Designing a minibinder for Pseudomonas single-stranded DNA-binding protein

Target sequence: MNYIDNLDENHATVTGVMIGESQTFEHRANLRTLQISARSYGKTFYEDKRESHRERLMIELHDNAAEKAEYYQAGDILHIRGQLQVRKWFDGHGVQQIRVVIVVDDHRKVNKLEKSPHNPAGQESAVAVNRQAG

Starting minibinder: GKLSFEKIKKVIQSFAGSDIIVEKRPMEDDFAVIALFTKNGKFTLVVDMDEDENTTEVEVQMKKGKSVFHKIIKKYGLDKETIREVVEAVLAQ

A model of the two together, with the target as the first chain:
């Protein structure tokens, strides 16, 4: 589909670490959600910070994508492609809740996990040289 | 060089002995995912230190994403007392 959809762009691609277990929902067939921690870099709302931060991102998987994610576990590194959507509902107190989610088009586990032996700070040689000097 | 898996494991074991089996997952100087196993189930310990915010967020989840411990510390660093609280929360399940 490349006619009206090309006027609006809504694509998110992230790679991050799955935190916790995925969830399924009674009476919500073919729906699974999970949370990943992914780094963002550069400026924040308030200024020119150069440090990275970890963002906790909610991931929604539907239908076949949900089934394929069943065996993911906390600590897995996931590559996610999808679109941003906003979920709105009223909680048990009548307060509107708003949450941004990534609705998945494509996802996979990244198989190239760096396996540092004993010191995570030294697993990459360039970083190790910097740290060891200290 | 802030988070050390070996130090975290040793402290957990000092409070829990063999009651908690500790297994490493992806880990960086300021971020860790650590699996914890007891006879009653599997838990995930997540530690996220943010130097700019001067915070350390510590959370433990069990199955179905249930959070059984969640603490944000106003400092950059994980201390032994917080690990003790984690152990207590895990063993209480």
């Amino acid at each position: 589909m490349n006619y009206i959809d090309n006027l609006d762009e809504n694509h998110a691609t992230v790679t991050g670490v799955m935190i916790g277990e995925s969830q399924t929902f009674e009476h919500r067939a073919n729906l699974r959600t999970l949370q990943i921690s992914a780094r963002s870099y550069g400026k924040t709302f308030y200024e020119d910070k150069r440090e990275s931060h970890r963002e906790r991102l909610m991931i929604e998987l539907h239908d076949n994508a949900a089934e394929k994610a069943e065996y993911y576990q906390a600590g897995d590194i996931l590559h996610i492609r999808g679109q941003l959507q906003v979920r709105k509902w009223f909680d048990g107190h009548g307060v509107q809740q708003i949450r941004v989610v990534i609705v998945v088009d494509d996802h996979r586990k990244v198989n190239k996990l760096e396996k540092s032996p004993h010191n995570p700070a030294g697993q990459e040689s360039a970083v190790a040289v910097n740290r060891q000097a200290g | 060089g802030k988070l050390s898996f070996e130090k975290i494991k040793k402290v957990i074991q000092s409070f829990a002995g063999s009651d908690i089996i500790v297994e490493k997952r992806p880990m960086e100087d300021d971020f860790a995912v650590i699996a914890l196993f007891t006879k009653n189930g599997k838990f995930t310990l997540v530690v996220d230190m943010d130097e700019d915010e001067n915070t350390t967020e510590v959370e433990v989840q069990m199955k179905k994403g249930k959070s059984v411990f969640h603490k944000i510390i106003k400092k950059y660093g994980l201390d032994k007392e917080t690990i003790r609280e984690v152990v207590e929360a895990v063993l209480a399940q």

Every structure and outcome below comes from computation, and none has been checked by experiment.

Design 1. Q: Each swap is made in the incumbent, the best binder so far, which for now is the starting sequence. Its loop residue Gly77 has no lasting contact with the target. What does p.Gly77Ala do? A: The predicted effect is neutral, so the incumbent stays. The binder settles a little differently, but Ala77 also stays clear of the target, which probably explains why the added methyl group matters so little.

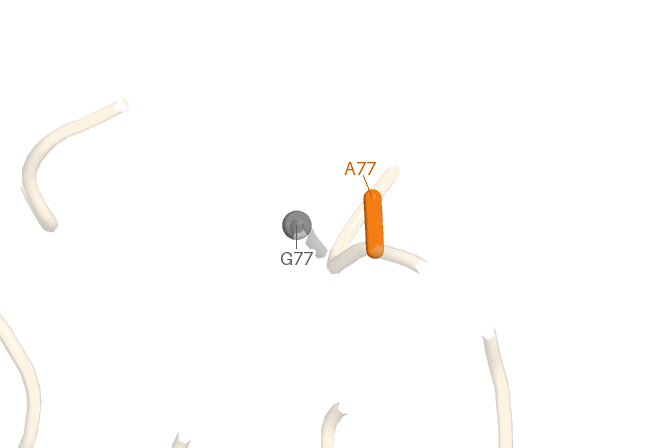
Close-up of p.Gly77Ala with the old binder overlaid on the new pose and no target residue near enough to draw; close-ups show old side chains in gray, new ones in orange and target residues in blue. Dashes in these pictures mark polar contacts in a single prediction; the discussion ignores those that don't recur across predictions.

Design 2. Q: Binder Gly65, in a loop, grazes the target's Glu21 and Gln23. How does p.Gly65Ala fare? A: It is expected to hurt and is dropped. The variant cannot be placed reliably on the target, leaving no contacts to interpret. Glycine allows backbone angles that other residues resist, and this loop may need them.

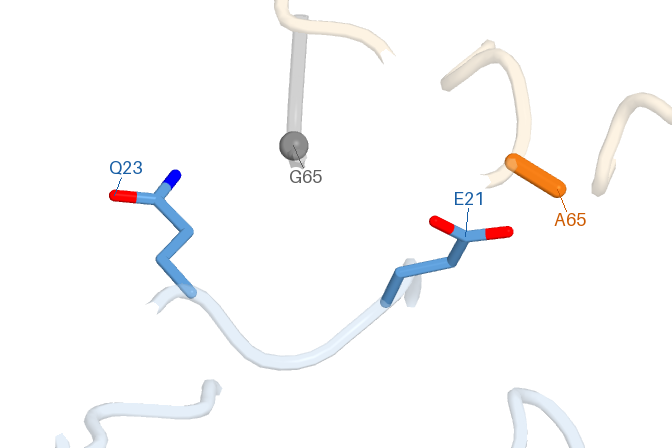
p.Gly65Ala superimposed on the earlier design's pose, with target Glu21 and Gln23.

Design 3. Q: Gln61, on the binder's fourth strand, lightly brushes target Ile19, Gly20, Glu21, Gln35 and Arg56. What comes of p.Gln61Lys? A: Little change is predicted, and the incumbent keeps glutamine. Lys61 hydrogen-bonds to the target's Gln35 and Ile19 backbone and rests against Gly20. It also brings a positive charge near target Arg56, and that repulsion may cancel the gains.

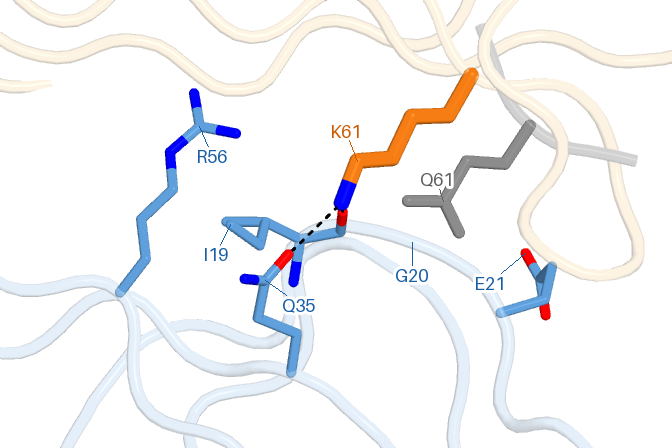
p.Gln61Lys among target Ile19, Gly20, Glu21, Gln35 and Arg56.

Design 4. Q: The binder's loop residue Asp30 forms a salt bridge with target Arg39. What is the effect of p.Asp30Glu? A: The swap is predicted to destabilize the complex, so aspartate stays. No dependable binding arrangement emerges. Since the charge is unchanged, glutamate's extra length or different backbone preferences may be responsible.

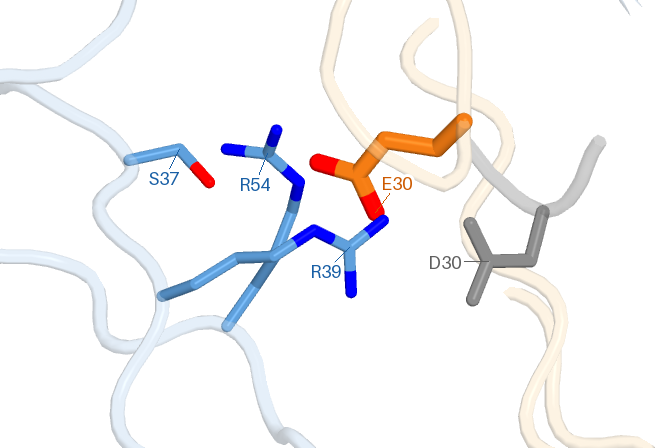
p.Asp30Glu overlaid on the earlier design's pose, with target Ser37, Arg39 and Arg54.

Design 5. Q: Pro26, on the binder's first strand, lies against target Val17 and Gly75. How does p.Pro26Phe fare? A: The predicted effect is strongly positive, and this design becomes the incumbent. Phe26 keeps the Val17 contact and reaches target Ile77 in place of Gly75. The binder repositions: its Arg25 leaves target Gly75 and hydrogen-bonds to Gln73, its Val33 meets target Ala74, and its Lys63 hydrogen-bonds to the backbone of target Ser22. The likely source of the gain is a broad ring covering the hydrophobic side chains of Val17 and Ile77, though the other adjustments may contribute.

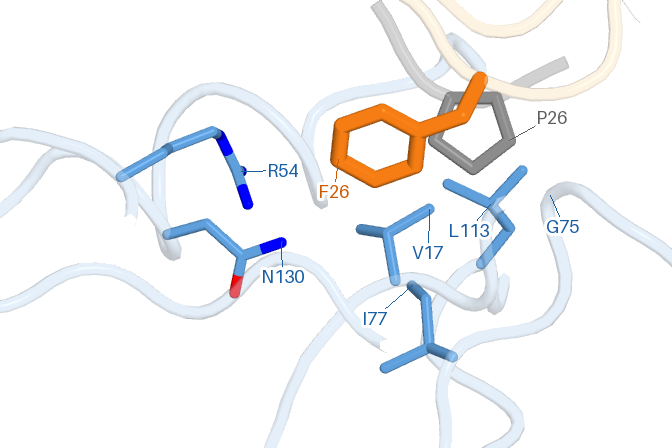
p.Pro26Phe with target Val17, Arg54, Gly75 and Ile77.

Design 6. Q: Binder Asp29, in a loop, only skims target Arg131. What does p.Asp29Glu do? A: It is expected neither to help nor to hurt, and is not kept. Glu29 skims target Ala133 instead, the binder moves, and its Lys63 loses the bond to target Ser22. With such faint contact, either acid probably contributes little.

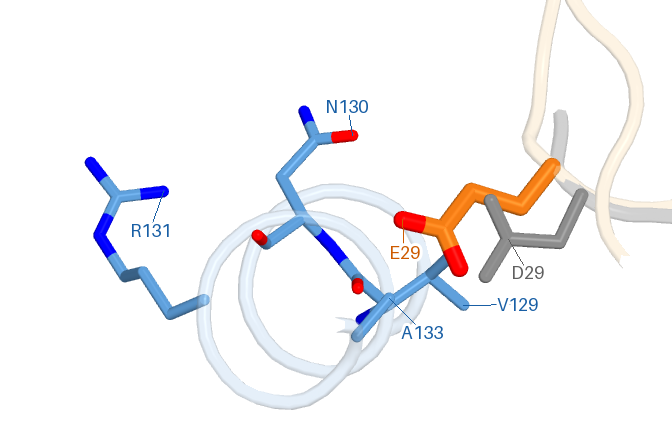
p.Asp29Glu near target Val129, Asn130, Arg131 and Ala133.

Design 7. Q: Glu59, on the binder's fourth strand, makes a salt bridge with target Arg56. What follows from p.Glu59Leu? A: The predicted stability of the complex is about the same, so the incumbent stands. Leu59 leans on Arg56, and as the binder shifts, its Phe69 meets target Ile19 while its Lys63 releases target Ser22. Nonpolar contact may make up for the lost charge pair.

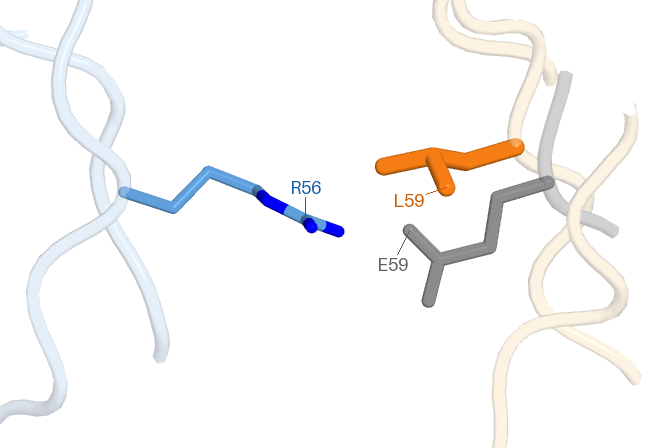
p.Glu59Leu beside target Arg56.

Design 8. Q: Phe31, on the binder's second strand, sits against target Val17, Ser37 and Arg54. How does p.Phe31Tyr fare? A: The predicted effect is negative, and phenylalanine stays. Tyr31 retains those neighbours, adds target Ile19 and hydrogen-bonds to Ser37, while binder Lys63 loses its bond to target Ser22. The added contacts do not explain the decline. Perhaps the site is too snug or too nonpolar to repay the cost of taking a hydroxyl group out of water.

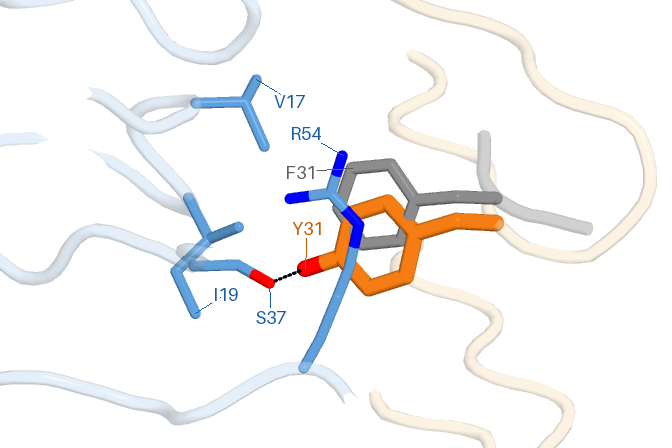
p.Phe31Tyr with target Val17, Ile19, Ser37 and Arg54.

Design 9. Q: The incumbent's Phe26 covers target Val17 and Ile77. What comes of p.Phe26Asp? A: It is predicted to destabilize the complex severely and is discarded. The binder no longer finds a reliable position on the target. A short, charged side chain presumably cannot cover this hydrophobic patch and is costly to bury against it.

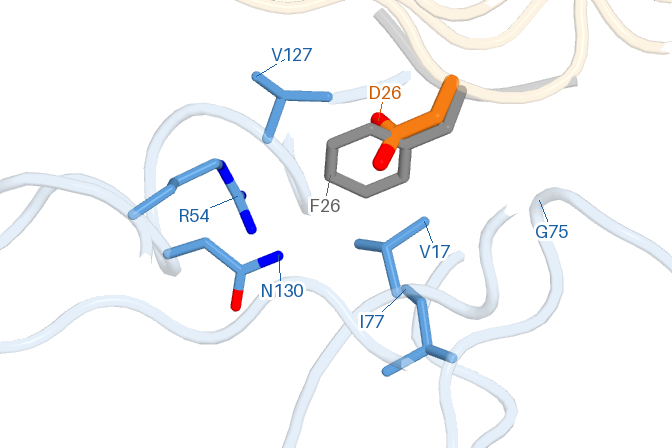
p.Phe26Asp superimposed on the earlier design's pose, with target Val17, Arg54, Gly75 and Ile77.

Design 10. Q: The binder's loop residue Glu53 has no consistent partner on the target. What does p.Glu53Tyr do? A: The prediction is essentially unchanged, and so is the incumbent. Tyr53 finds no consistent partner either, suggesting that an aromatic ring offers little where there is no target surface to lie on.

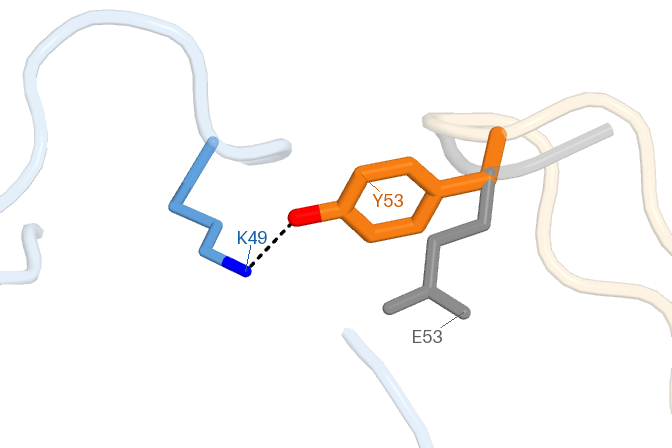
p.Glu53Tyr near target Lys49.

Design 11. Q: Arg25, on the binder's first strand, hydrogen-bonds to target Gln73 and the Ala74 backbone and forms a salt bridge with Asp76. What is the effect of p.Arg25Met? A: The predicted effect is neutral, and the swap is left behind. Met25 simply rests on Gln73. The binder shifts, its Lys64 gaining a backbone hydrogen bond with target Gln23 and its Lys63 losing the bond to target Ser22. Arginine's polar links seem dispensable, perhaps because water competes for them.

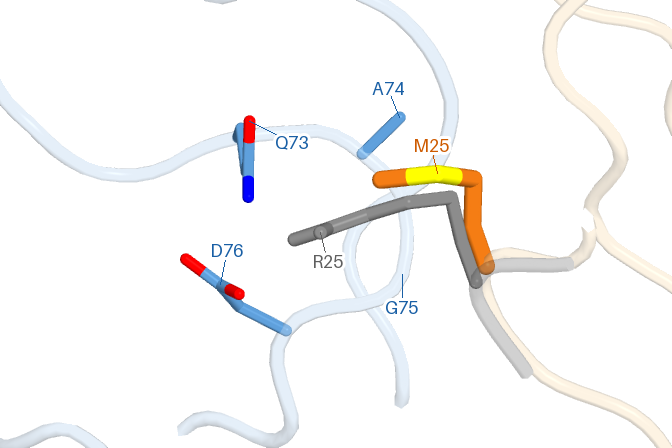
p.Arg25Met with target Gln73, Ala74, Gly75 and Asp76.

Design 12. Q: Binder Phe31 contacts target Val17, Ser37 and Arg54. What follows from p.Phe31His? A: This swap is expected to hurt, so the incumbent holds. His31 hydrogen-bonds to Ser37 and lies against it and Arg54, but loses Val17. Binder Phe26 now touches target Arg54, and binder Thr44 leaves target Gly20. As with tyrosine, a bond to Ser37 brings no net benefit, suggesting that the site prefers a nonpolar ring.

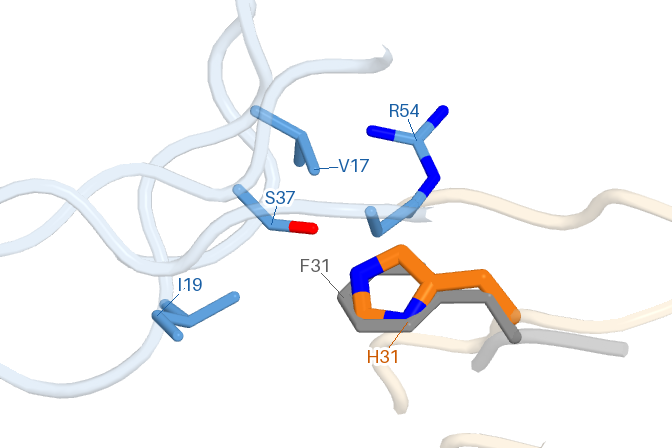
p.Phe31His with target Val17, Ile19, Ser37 and Arg54.

Design 13. Q: Binder Phe26 rests on target Val17 and Ile77. How does p.Phe26Val fare? A: The predicted effect is strongly negative, and the swap is dropped. Val26 touches Val17 and Gly75, as the original proline did, but falls short of Ile77. Being hydrophobic is apparently not enough here without the size to span the patch.

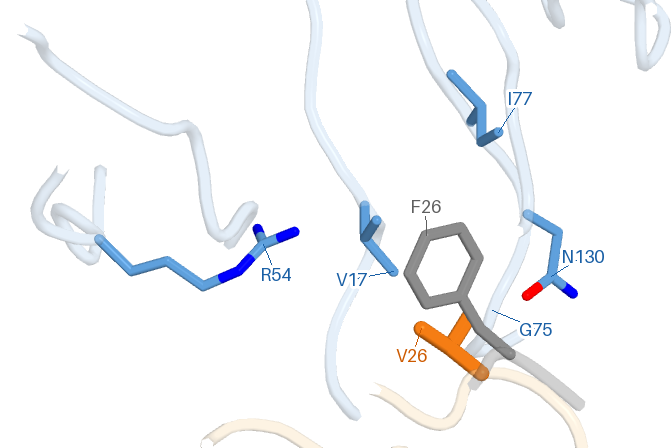
p.Phe26Val with target Val17, Arg54, Gly75 and Ile77.

Design 14. Q: With binder Phe26 still against target Val17 and Ile77, what does p.Phe26Ala do? A: It is predicted to destabilize the complex, so phenylalanine remains. The binder moves, and Ala26 makes only glancing contact with target Val17 and Gly75. Leaving Ile77 uncovered again seems costly, although the contacts do not show why alanine suffers less than valine.

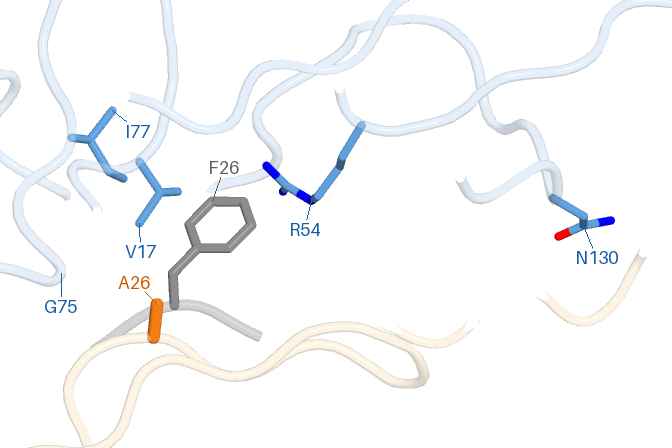
p.Phe26Ala with target Val17, Arg54, Gly75 and Ile77.

Design 15. Q: Starting again from binder Phe26 on target Val17 and Ile77, what comes of p.Phe26Trp? A: The two are predicted to do about equally well, and the incumbent stays. Trp26 covers both residues and extends to target Lys112. In the shifted complex, binder Arg25 and Lys64 make backbone hydrogen bonds with target Lys112 and Gln23 respectively, while binder Lys63 loses target Ser22. A large aromatic that reaches Ile77 appears to be what counts, with further bulk adding little.

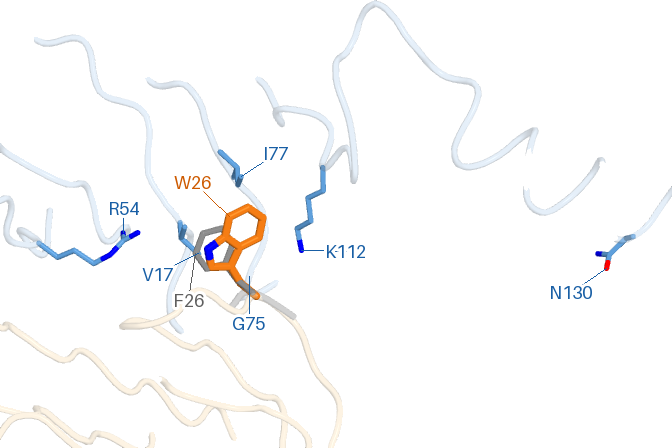
p.Phe26Trp with target Val17, Arg54, Gly75, Ile77 and Lys112.

Design 16. Q: Met62, in a binder loop, makes no lasting contact with the target. What is the effect of p.Met62Asn? A: It is expected to help, and this design becomes the incumbent. Asn62 does not engage the target either. Elsewhere, binder Asp50 gains a hydrogen bond to target His53, and binder Lys63 loses its bond to target Ser22. These contacts do not clearly explain the gain. Asparagine is common in turns and may suit the shape of this loop.

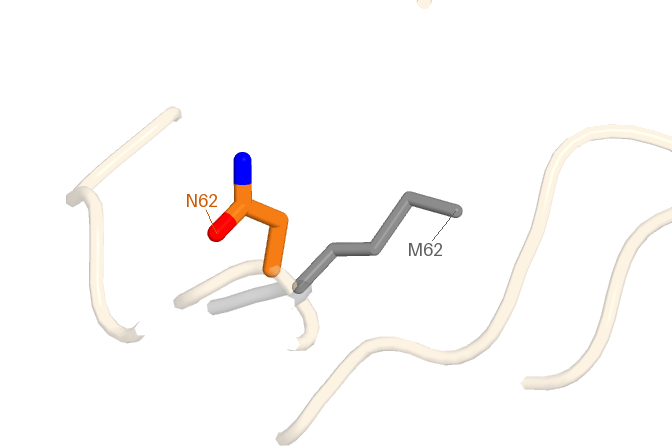
p.Met62Asn, with no target residue near enough to draw.

Design 17. Q: In the new incumbent, Phe31 still lies against target Val17, Ser37 and Arg54. How does p.Phe31Ile fare? A: The swap is predicted to destabilize the complex and is not kept. Ile31 holds on to Arg54 alone. Binder Asp30 and Asp48 gain salt bridges with target Arg54 and Arg56 respectively, and binder Thr44 hydrogen-bonds to target Glu21, yet these do not compensate. Together with tyrosine and histidine, this suggests that the site wants both the flat shape and the nonpolar character of phenylalanine.

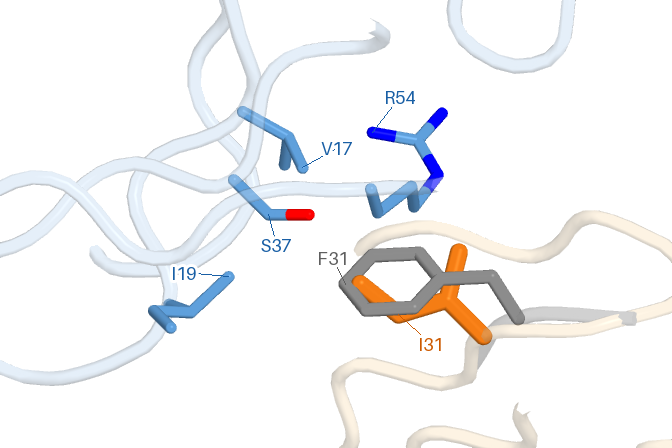
p.Phe31Ile with target Val17, Ile19, Ser37 and Arg54.

The best binder overall is design 16, which carries p.Pro26Phe and p.Met62Asn. It is predicted to form a far more stable complex than the starting binder, and its interface is modelled with confidence.

Final minibinder: GKLSFEKIKKVIQSFAGSDIIVEKRFMEDDFAVIALFTKNGKFTLVVDMDEDENTTEVEVQNKKGKSVFHKIIKKYGLDKETIREVVEAVLAQ

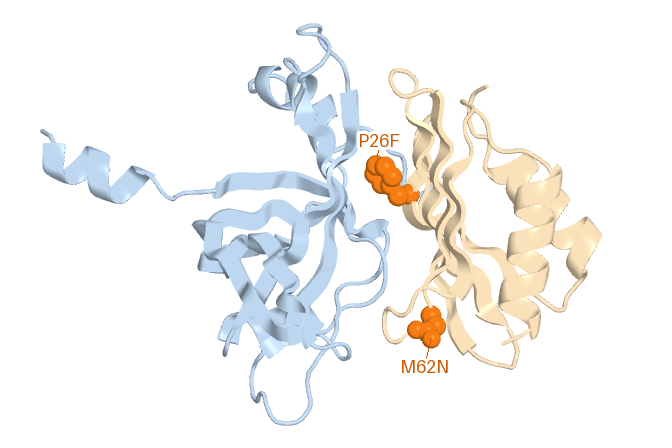
The whole final complex, with the target in pale blue, the binder in pale orange and the side chains that differ from the start as orange spheres.

What does this target want from a binder? Above all, the predictions favor aromatic side chains on either side of its Val17. Binder position 26 needs a large ring, phenylalanine or tryptophan, that also reaches target Ile77. Position 31 does best with phenylalanine, lying across target Val17, Ser37 and Arg54. Binder Val33, Thr44 and Val46 extend the contact over target Ala74, Gly75, Gly20 and Ile19, though none of them was varied.

Around this core, the modelled binder meets the target's arginines with acids: Glu28 pairs with Arg39 and Arg54, Asp30 with Arg39, and Glu57 and Glu59 with Arg56. The predictions favor aspartate over glutamate at position 30, whereas position 59 tolerates leucine and position 25 tolerates methionine. In the binder loop that runs past target Gln23, they favor asparagine at 62 and glycine at 65, possibly for reasons of backbone shape.

The predictions argue against small or acidic residues at binder position 26, and against polar rings or isoleucine at 31. They also give little reason to add hydrogen bonds or salt bridges at the expense of either phenylalanine.